User: The target is an anti-sigma factor antagonist from Spirochaetota, and the binder is an antibody Fv.

Target: MDNINIAKDVRPGCVLLTVTGAVSSYTYGEFESRVHGALKENHVVLDLSGVTAMSSSGLGVLISAYDEGLKYQRRLCILNPSESVRRAIELTGFSEMFTVIKSLDELD

Starting binder: VH: QVQLVQSGAEVKKPGASVKVSCKAFGYTFTDYSIHWVRQAPGQGLEWVGWINPNSGLTNYAQKFQGRVTMTRDTSISTAYMELSRLRSDDTAVYYCARFEKLKETGGLKVYWGQGTMVTVSS VL: DIQMTQSPSSVSASVGDRVTIACRASQSKHGFFNWYQQRPGKAPQLLIYARSQLQSGVPSRFSGSGSGTDFTLTINSLQPEDFATYYCQQIYVGGMTFGGGTKLEIK

Structure prediction before any mutation:
């Protein structure tokens, strides 16, 4: 059974969501709700270093969240993606449309 | 200046193959995927597929699976699309294109090659 | 693959008119939704991205809207340079699809 954990940290200038576990067809709904909800508050950083699997549904959430973020003039950044997430992003053919960072220091 | 420059027009017979090139200027070629889009005369736009120039990874529209091959030569910043077993309904202008997220606005920009006319006739 | 049904296929209008072009996706998928303008003999140019965001340099008389499977492009107060063909596009995980196009002609 797939499990996901999403921890929220409200910081100056952004909301950090730390995601652990699988973003699958079973769990992507919670992922979507949390990401879109955070974008209504501020710019969003997703720490995806603990993500064990990223489905096409999960990638779809990232794309739609980027689109929705533009509505609020807010950014979505991916912090330190796991190998599974890096591979999944490459397979989209649009890897250059995602903002990937290695540390929070890159946010300025 | 980002620019994509394509090879010249081709005339082919049914059953032949064609290889169209797309040379990139003004950016790091391996950082952006190259998409191929075609347009038959008087018709709409049709996506053919993409190639990641860094990895060589490709993905093709289902319609073209088994007939299209996308490759690249990173030493000359050039992507290629080869379409085999040509038939008359492959007559089209073939474009290469690159997408970019603009840092200053967060918006999207698309850079197109000038197009390559491929005519397939008996 | 997603199919995009674009309507009307052509429209005849006068300078100053308001025109609305519709695009319907065969299914709702997470992805980017864009509009392109294409003049004869030229490559398409991005007009609107992310359903409603105007590309740099695009006049404010253009607007986009929609969600789910239904999307529209509206041109207020048509100008002579707006007579062109317009395409919707959806980019999704696994590929992209264009609508069939709408040719906007001067009346």

What is the site like?

Reply: It is mostly helical, with an adjoining loop carrying G93 and F94. Nonpolar surface from F94, M97 and Y66 lies among acidic residues, including D67, E90 and E96. Target residues have no prefix, while H: and L: mark the binder's heavy and light chains, each numbered sequentially. All structures and binding outcomes here come from computational prediction, not measurement.

User: What do H:S33→N and H:F99→M do to the starting design?

Reply: Together they are expected to enhance affinity, so this variant becomes the reference on which further changes are made. In CDR-H1, serine only grazes G93 and E96, whereas asparagine rests against G93 and hydrogen-bonds to its backbone. In CDR-H3, methionine meets M97 where phenylalanine met F94. The longer polar side chain plausibly suits the exposed loop backbone, but neither change can be credited alone.

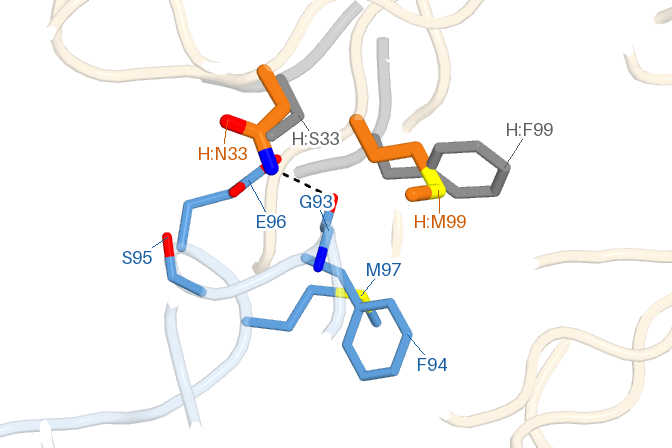
H:S33→N and H:F99→M near G93, F94 and M97, with old side chains gray, new ones orange and target residues blue. Throughout, dashed lines are the polar contacts of just the one model drawn; the text counts only contacts that most of the models share.

User: What about H:K101→H?

Reply: Predicted affinity falls, and lysine stays. Both side chains lie against Y66 and M97, but histidine lacks the hydrogen bond to T99, and H:L108 loses M97. The light chain gains contacts with E32 and S56, apparently without compensating. A rigid, polar ring may fit this CDR-H3 position less well than an aliphatic chain.

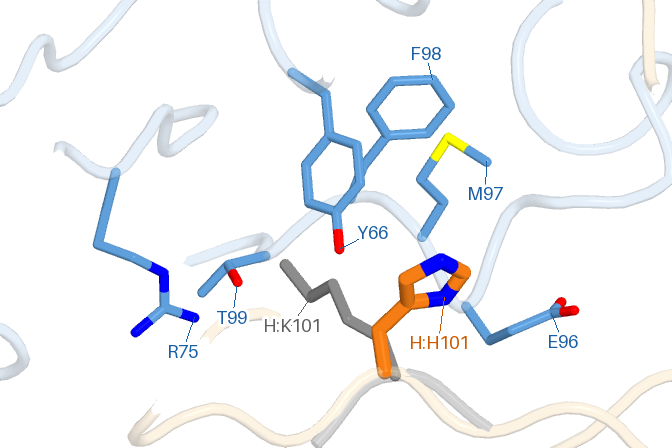
H:K101→H beside Y66, M97 and T99.

User: And H:N33→S with H:E104→R?

Reply: The pair is computed to be unfavorable and is dropped. Serine gives up the bond to the G93 backbone, and H:L57 loses L91. At H:104, glutamate only brushes R75 and arginine finds no steady partner. The missing backbone bond is the likelier cause, though it is not isolated here.

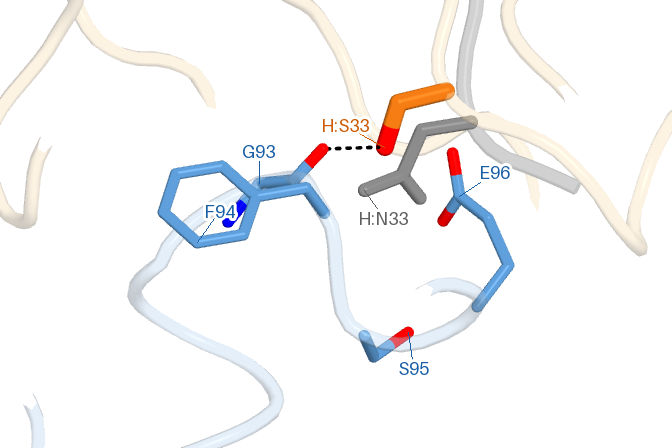
H:N33→S beside G93 and E96.

User: How do H:M99→F and L:Y92→E fare?

Reply: Predicted affinity is about the same, so the reference stands. Phenylalanine contacts E96 in place of methionine's M97, while L:92 trades a glancing contact with F94 for one with T92. In CDR-L3, L:V93 and the L:G94 backbone engage T92, but the backbone of H:K103 loses its bond to R75. These gains and losses may cancel.

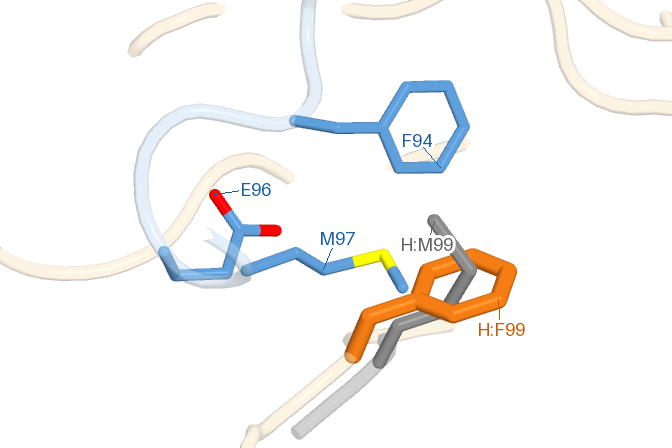
H:M99→F near F94, E96 and M97.

User: What happens with H:K101→R, H:E104→R and L:H30→Y?

Reply: This variant is more likely to bind, by the model, and becomes the reference. H:R101 keeps the packing against Y66 and M97, bonding to the M97 backbone instead of T99. L:Y30 stays against G60 and S64 and moves its hydrogen bond from S64 to E32. H:R104 only skims R75 and D108. CDR-L3 also engages T92, while H:L57 loses L91. The rearranged bonds may help, but the contributions cannot be separated.

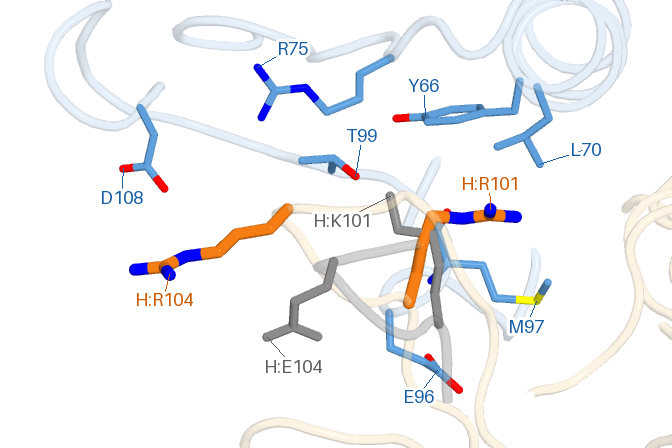
H:K101→R and H:E104→R with Y66, R75, M97 and D108.

User: What about H:N52→Y, L:I91→Y and L:G94→H?

Reply: Predicted affinity falls sharply, and none is kept. H:Y52 leans on E90 without asparagine's hydrogen bond, and L:H94 loses the backbone bond glycine made with T92. L:Y91 retains F94 and M97 and adds bonds to E96 and the G93 backbone, while H:H35 loses its own bond to G93. All the new side chains are larger, so crowding around the target loop may outweigh the added bonds.

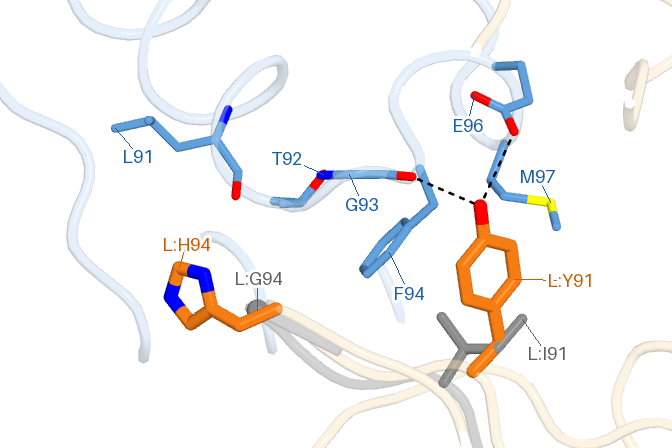
L:I91→Y and L:G94→H around T92, G93, F94 and E96.

User: And L:I91→M with L:Y92→I?

Reply: The pair is computed to be roughly neutral and is not carried forward. Methionine covers F94 and M97 as isoleucine does, and L:92 remains at the fringe of T92 and F94. Although H:M99 loses M97, similar nonpolar coverage probably explains the similar result.

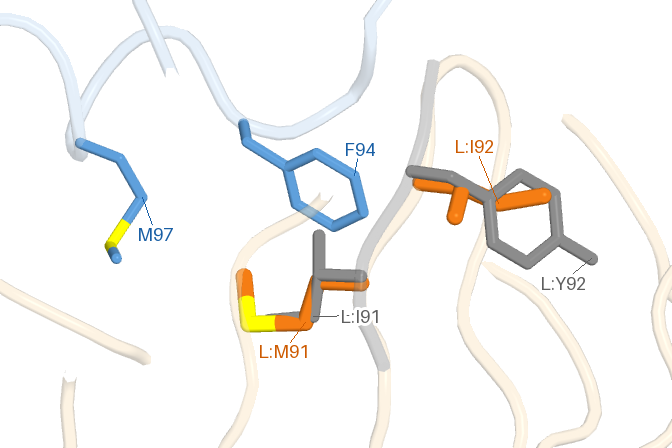
L:I91→M and L:Y92→I beside F94 and M97.

User: What do H:R101→I and L:Y30→H do?

Reply: They are expected to enhance affinity, and both enter the reference. Isoleucine lies against Y66 and M97 without arginine's bond to the M97 backbone. The restored L:H30 bonds to the G60 backbone instead of E32. Y66 gains packing from L:F32 and a bond from the H:G106 backbone, while light-chain contacts with D67 and T92 are lost. A compact nonpolar residue may let the loops settle around Y66, though the histidine could also contribute.

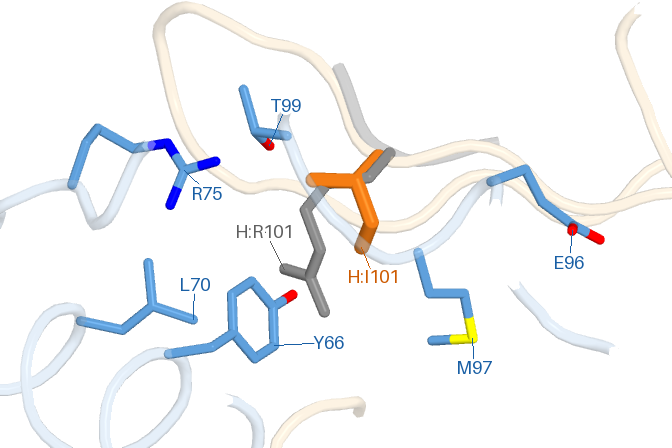
H:R101→I near Y66, L70 and M97.

User: How about H:I101→K, L:F32→L and L:Y92→E?

Reply: The model makes this variant less likely to bind, so the reference holds. Lysine keeps Y66 and M97 and adds bonds to T99 and the M97 backbone. Leucine loses phenylalanine's contacts with I63 and F94 and picks up D67, while L:E92 remains peripheral. Elsewhere the heavy chain gains packing on F94 and L91, but H:L108 loses M97 and L:H30 its bond to G60. Lost aromatic coverage, or the cost of partly burying a charge, could be responsible.

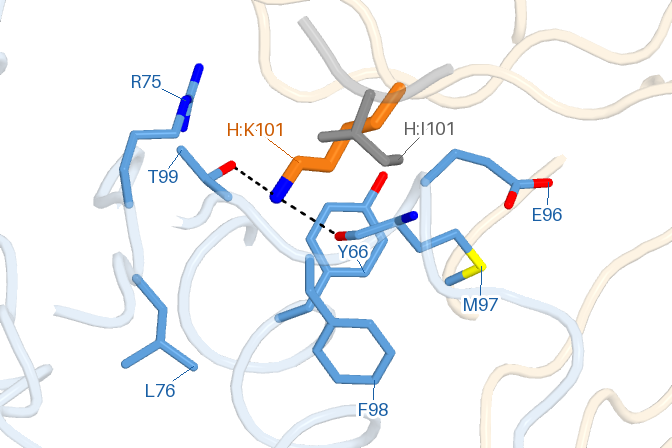
H:I101→K with Y66, M97 and T99.

User: What about H:M99→L, H:I101→K and L:V93→I?

Reply: They are computed to be strongly unfavorable and are discarded. H:99 shifts from M97 to E96. Lysine keeps M97 and forms a backbone bond with E96, but leaves Y66. L:I93 reaches beyond L59 to I63 and T92. Despite some new packing nearby, H:H35 loses its bond to G93, H:L57 loses E90 and L:F32 loses F94. This suggests a disturbed central fit that cannot be assigned to one change.

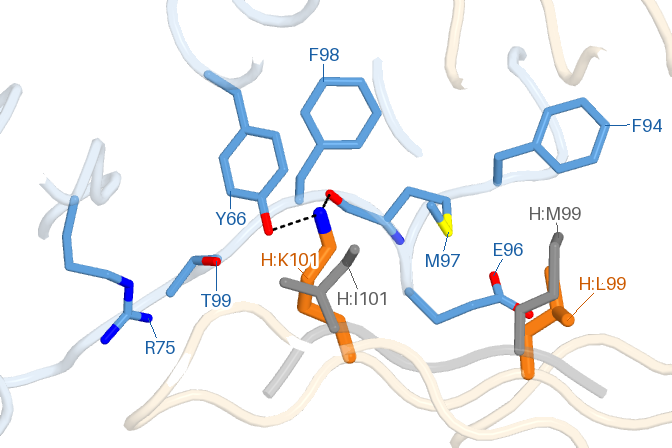
H:I101→K and H:M99→L near Y66, F94, E96 and M97.

User: And H:K103→N with H:L108→Y?

Reply: These are expected to reduce affinity greatly, so neither stays. Asparagine preserves the backbone bond to R75 but loses lysine's salt bridge with E106 and its packing along the target's T99 and I101. Tyrosine hardly reaches M97, which leucine packed against, and neighboring contacts with F94 and M97 reshuffle. Lysine's long chain and charged tip seem well matched here, although the tyrosine may share the blame.

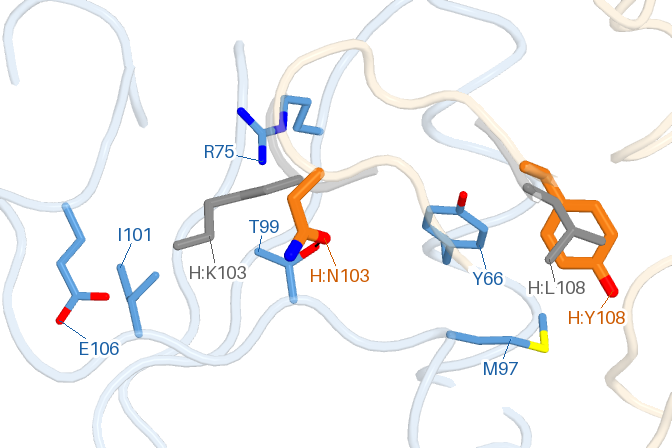
H:K103→N and H:L108→Y with target residues M97, T99, I101 and E106.

User: What does H:N33→F do?

Reply: Predicted affinity drops steeply, and asparagine remains. The ring contacts E90 and G93 but cannot hydrogen-bond to the G93 backbone. H:M99, H:K103 and L:F32 also lose M97, T99 and F94, respectively. As a lone change, it suggests that this position suits a modest polar side chain and that bulk here unsettles the wider interface.

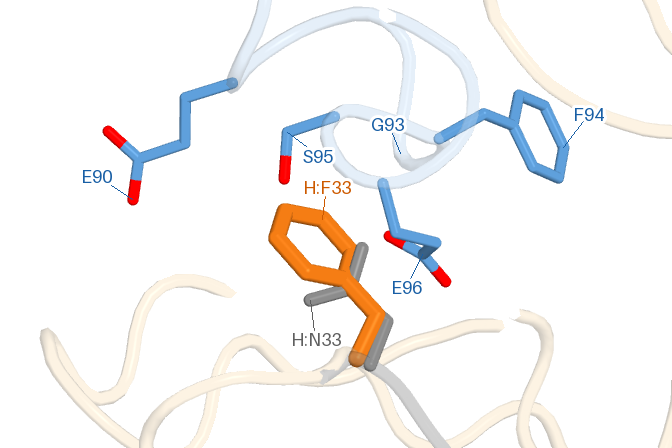
H:N33→F beside E90, G93 and E96.

User: And H:W50→S?

Reply: Predicted affinity rises, making this the reference. Tryptophan in CDR-H2 rests on G93, whereas serine hydrogen-bonds to its backbone. H:N33 gains bonds to S95 and E96, and H:H35 trades its G93 bond for packing against F94, while H:Y32 loses E96 and H:M99 loses M97. Removing the large ring probably lets the target loop sit better among polar partners.

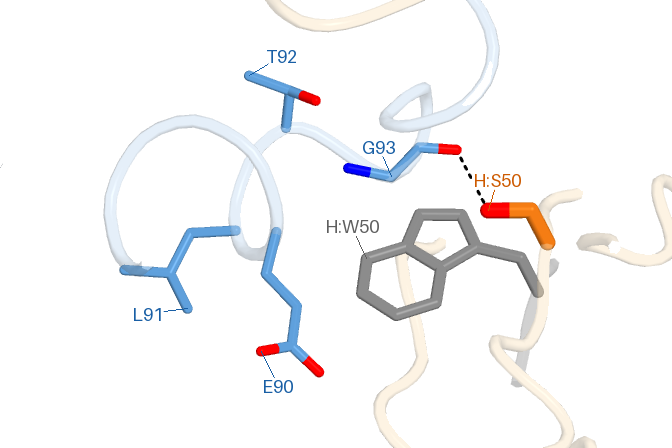
H:W50→S near L91, T92 and G93.

User: What about H:R104→Y with H:L108→F?

Reply: Affinity is expected to stay about level, and the reference is unchanged. Both old residues make only faint contact. Tyrosine lies against E106 and L107 and bonds to the E106 backbone, while phenylalanine reaches M97. L:Q53 loses its bond to Q73. The contacts do not clearly explain why these additions bring no benefit.

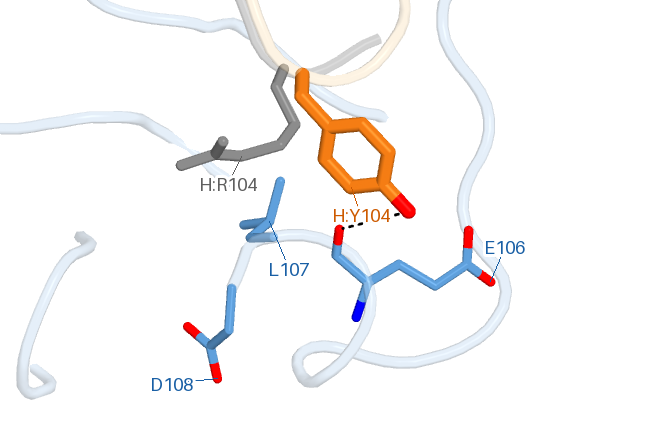
H:R104→Y beside E106, L107 and D108.

User: And H:R104→I?

Reply: It is computed to make little difference, so arginine stays. Arginine skims R75, L107 and D108, and isoleucine just brushes R75 and E106. This position probably lies too near the edge for its charge to matter much.

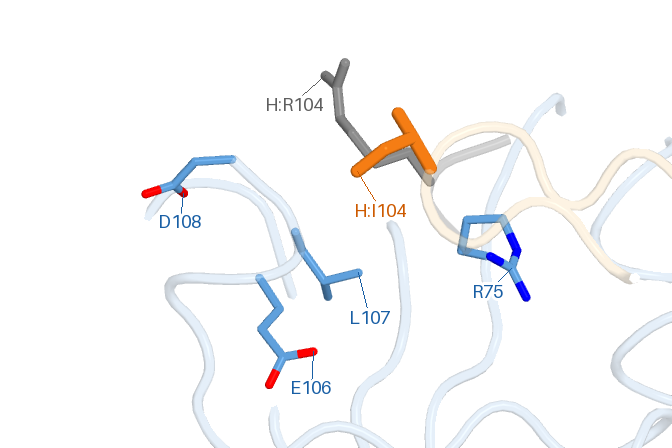
H:R104→I near R75, E106 and D108.

User: Which design comes out best, and what does this target want from a binder?

Reply: The best is the reference formed by H:W50→S, which is far more likely to bind than the start, by the model. It carries H:S33→N, H:W50→S, H:F99→M, H:K101→I and H:E104→R with the original light chain, and its interface is predicted with confidence.

Final design: VH: QVQLVQSGAEVKKPGASVKVSCKAFGYTFTDYNIHWVRQAPGQGLEWVGSINPNSGLTNYAQKFQGRVTMTRDTSISTAYMELSRLRSDDTAVYYCARMEILKRTGGLKVYWGQGTMVTVSS VL: DIQMTQSPSSVSASVGDRVTIACRASQSKHGFFNWYQQRPGKAPQLLIYARSQLQSGVPSRFSGSGSGTDFTLTINSLQPEDFATYYCQQIYVGGMTFGGGTKLEIK

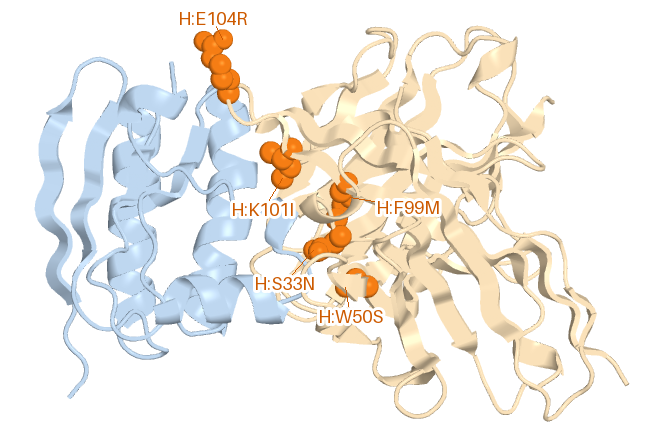
The whole final complex, with the target pale blue, the binder pale orange and side chains that differ from the start as orange spheres.

The predictions favor small polar side chains facing the G93 backbone. Asparagine at H:33 and serine at H:50 have the clearest support, each outperforming an aromatic residue in a single change.

Over F94, M97 and Y66, they favor nonpolar coverage from H:M99, H:I101, L:F32 and L:I91, though that evidence comes mostly from combined changes. Around this patch, the favored design meets acidic residues with polar or positive partners: H:N52 and H:S55 at E90, L:H30 at E32, L:R51 at D67 and E68, and the long H:K103 at E106. H:104 and L:92 appear more tolerant.

The predictions argue against large rings at H:33 and H:50, histidine at H:101, enlarging H:52, L:91 and L:94 together, and pairing a shorter, neutral H:103 with tyrosine at H:108. They favor a close fit around the target loop over simply adding contacts.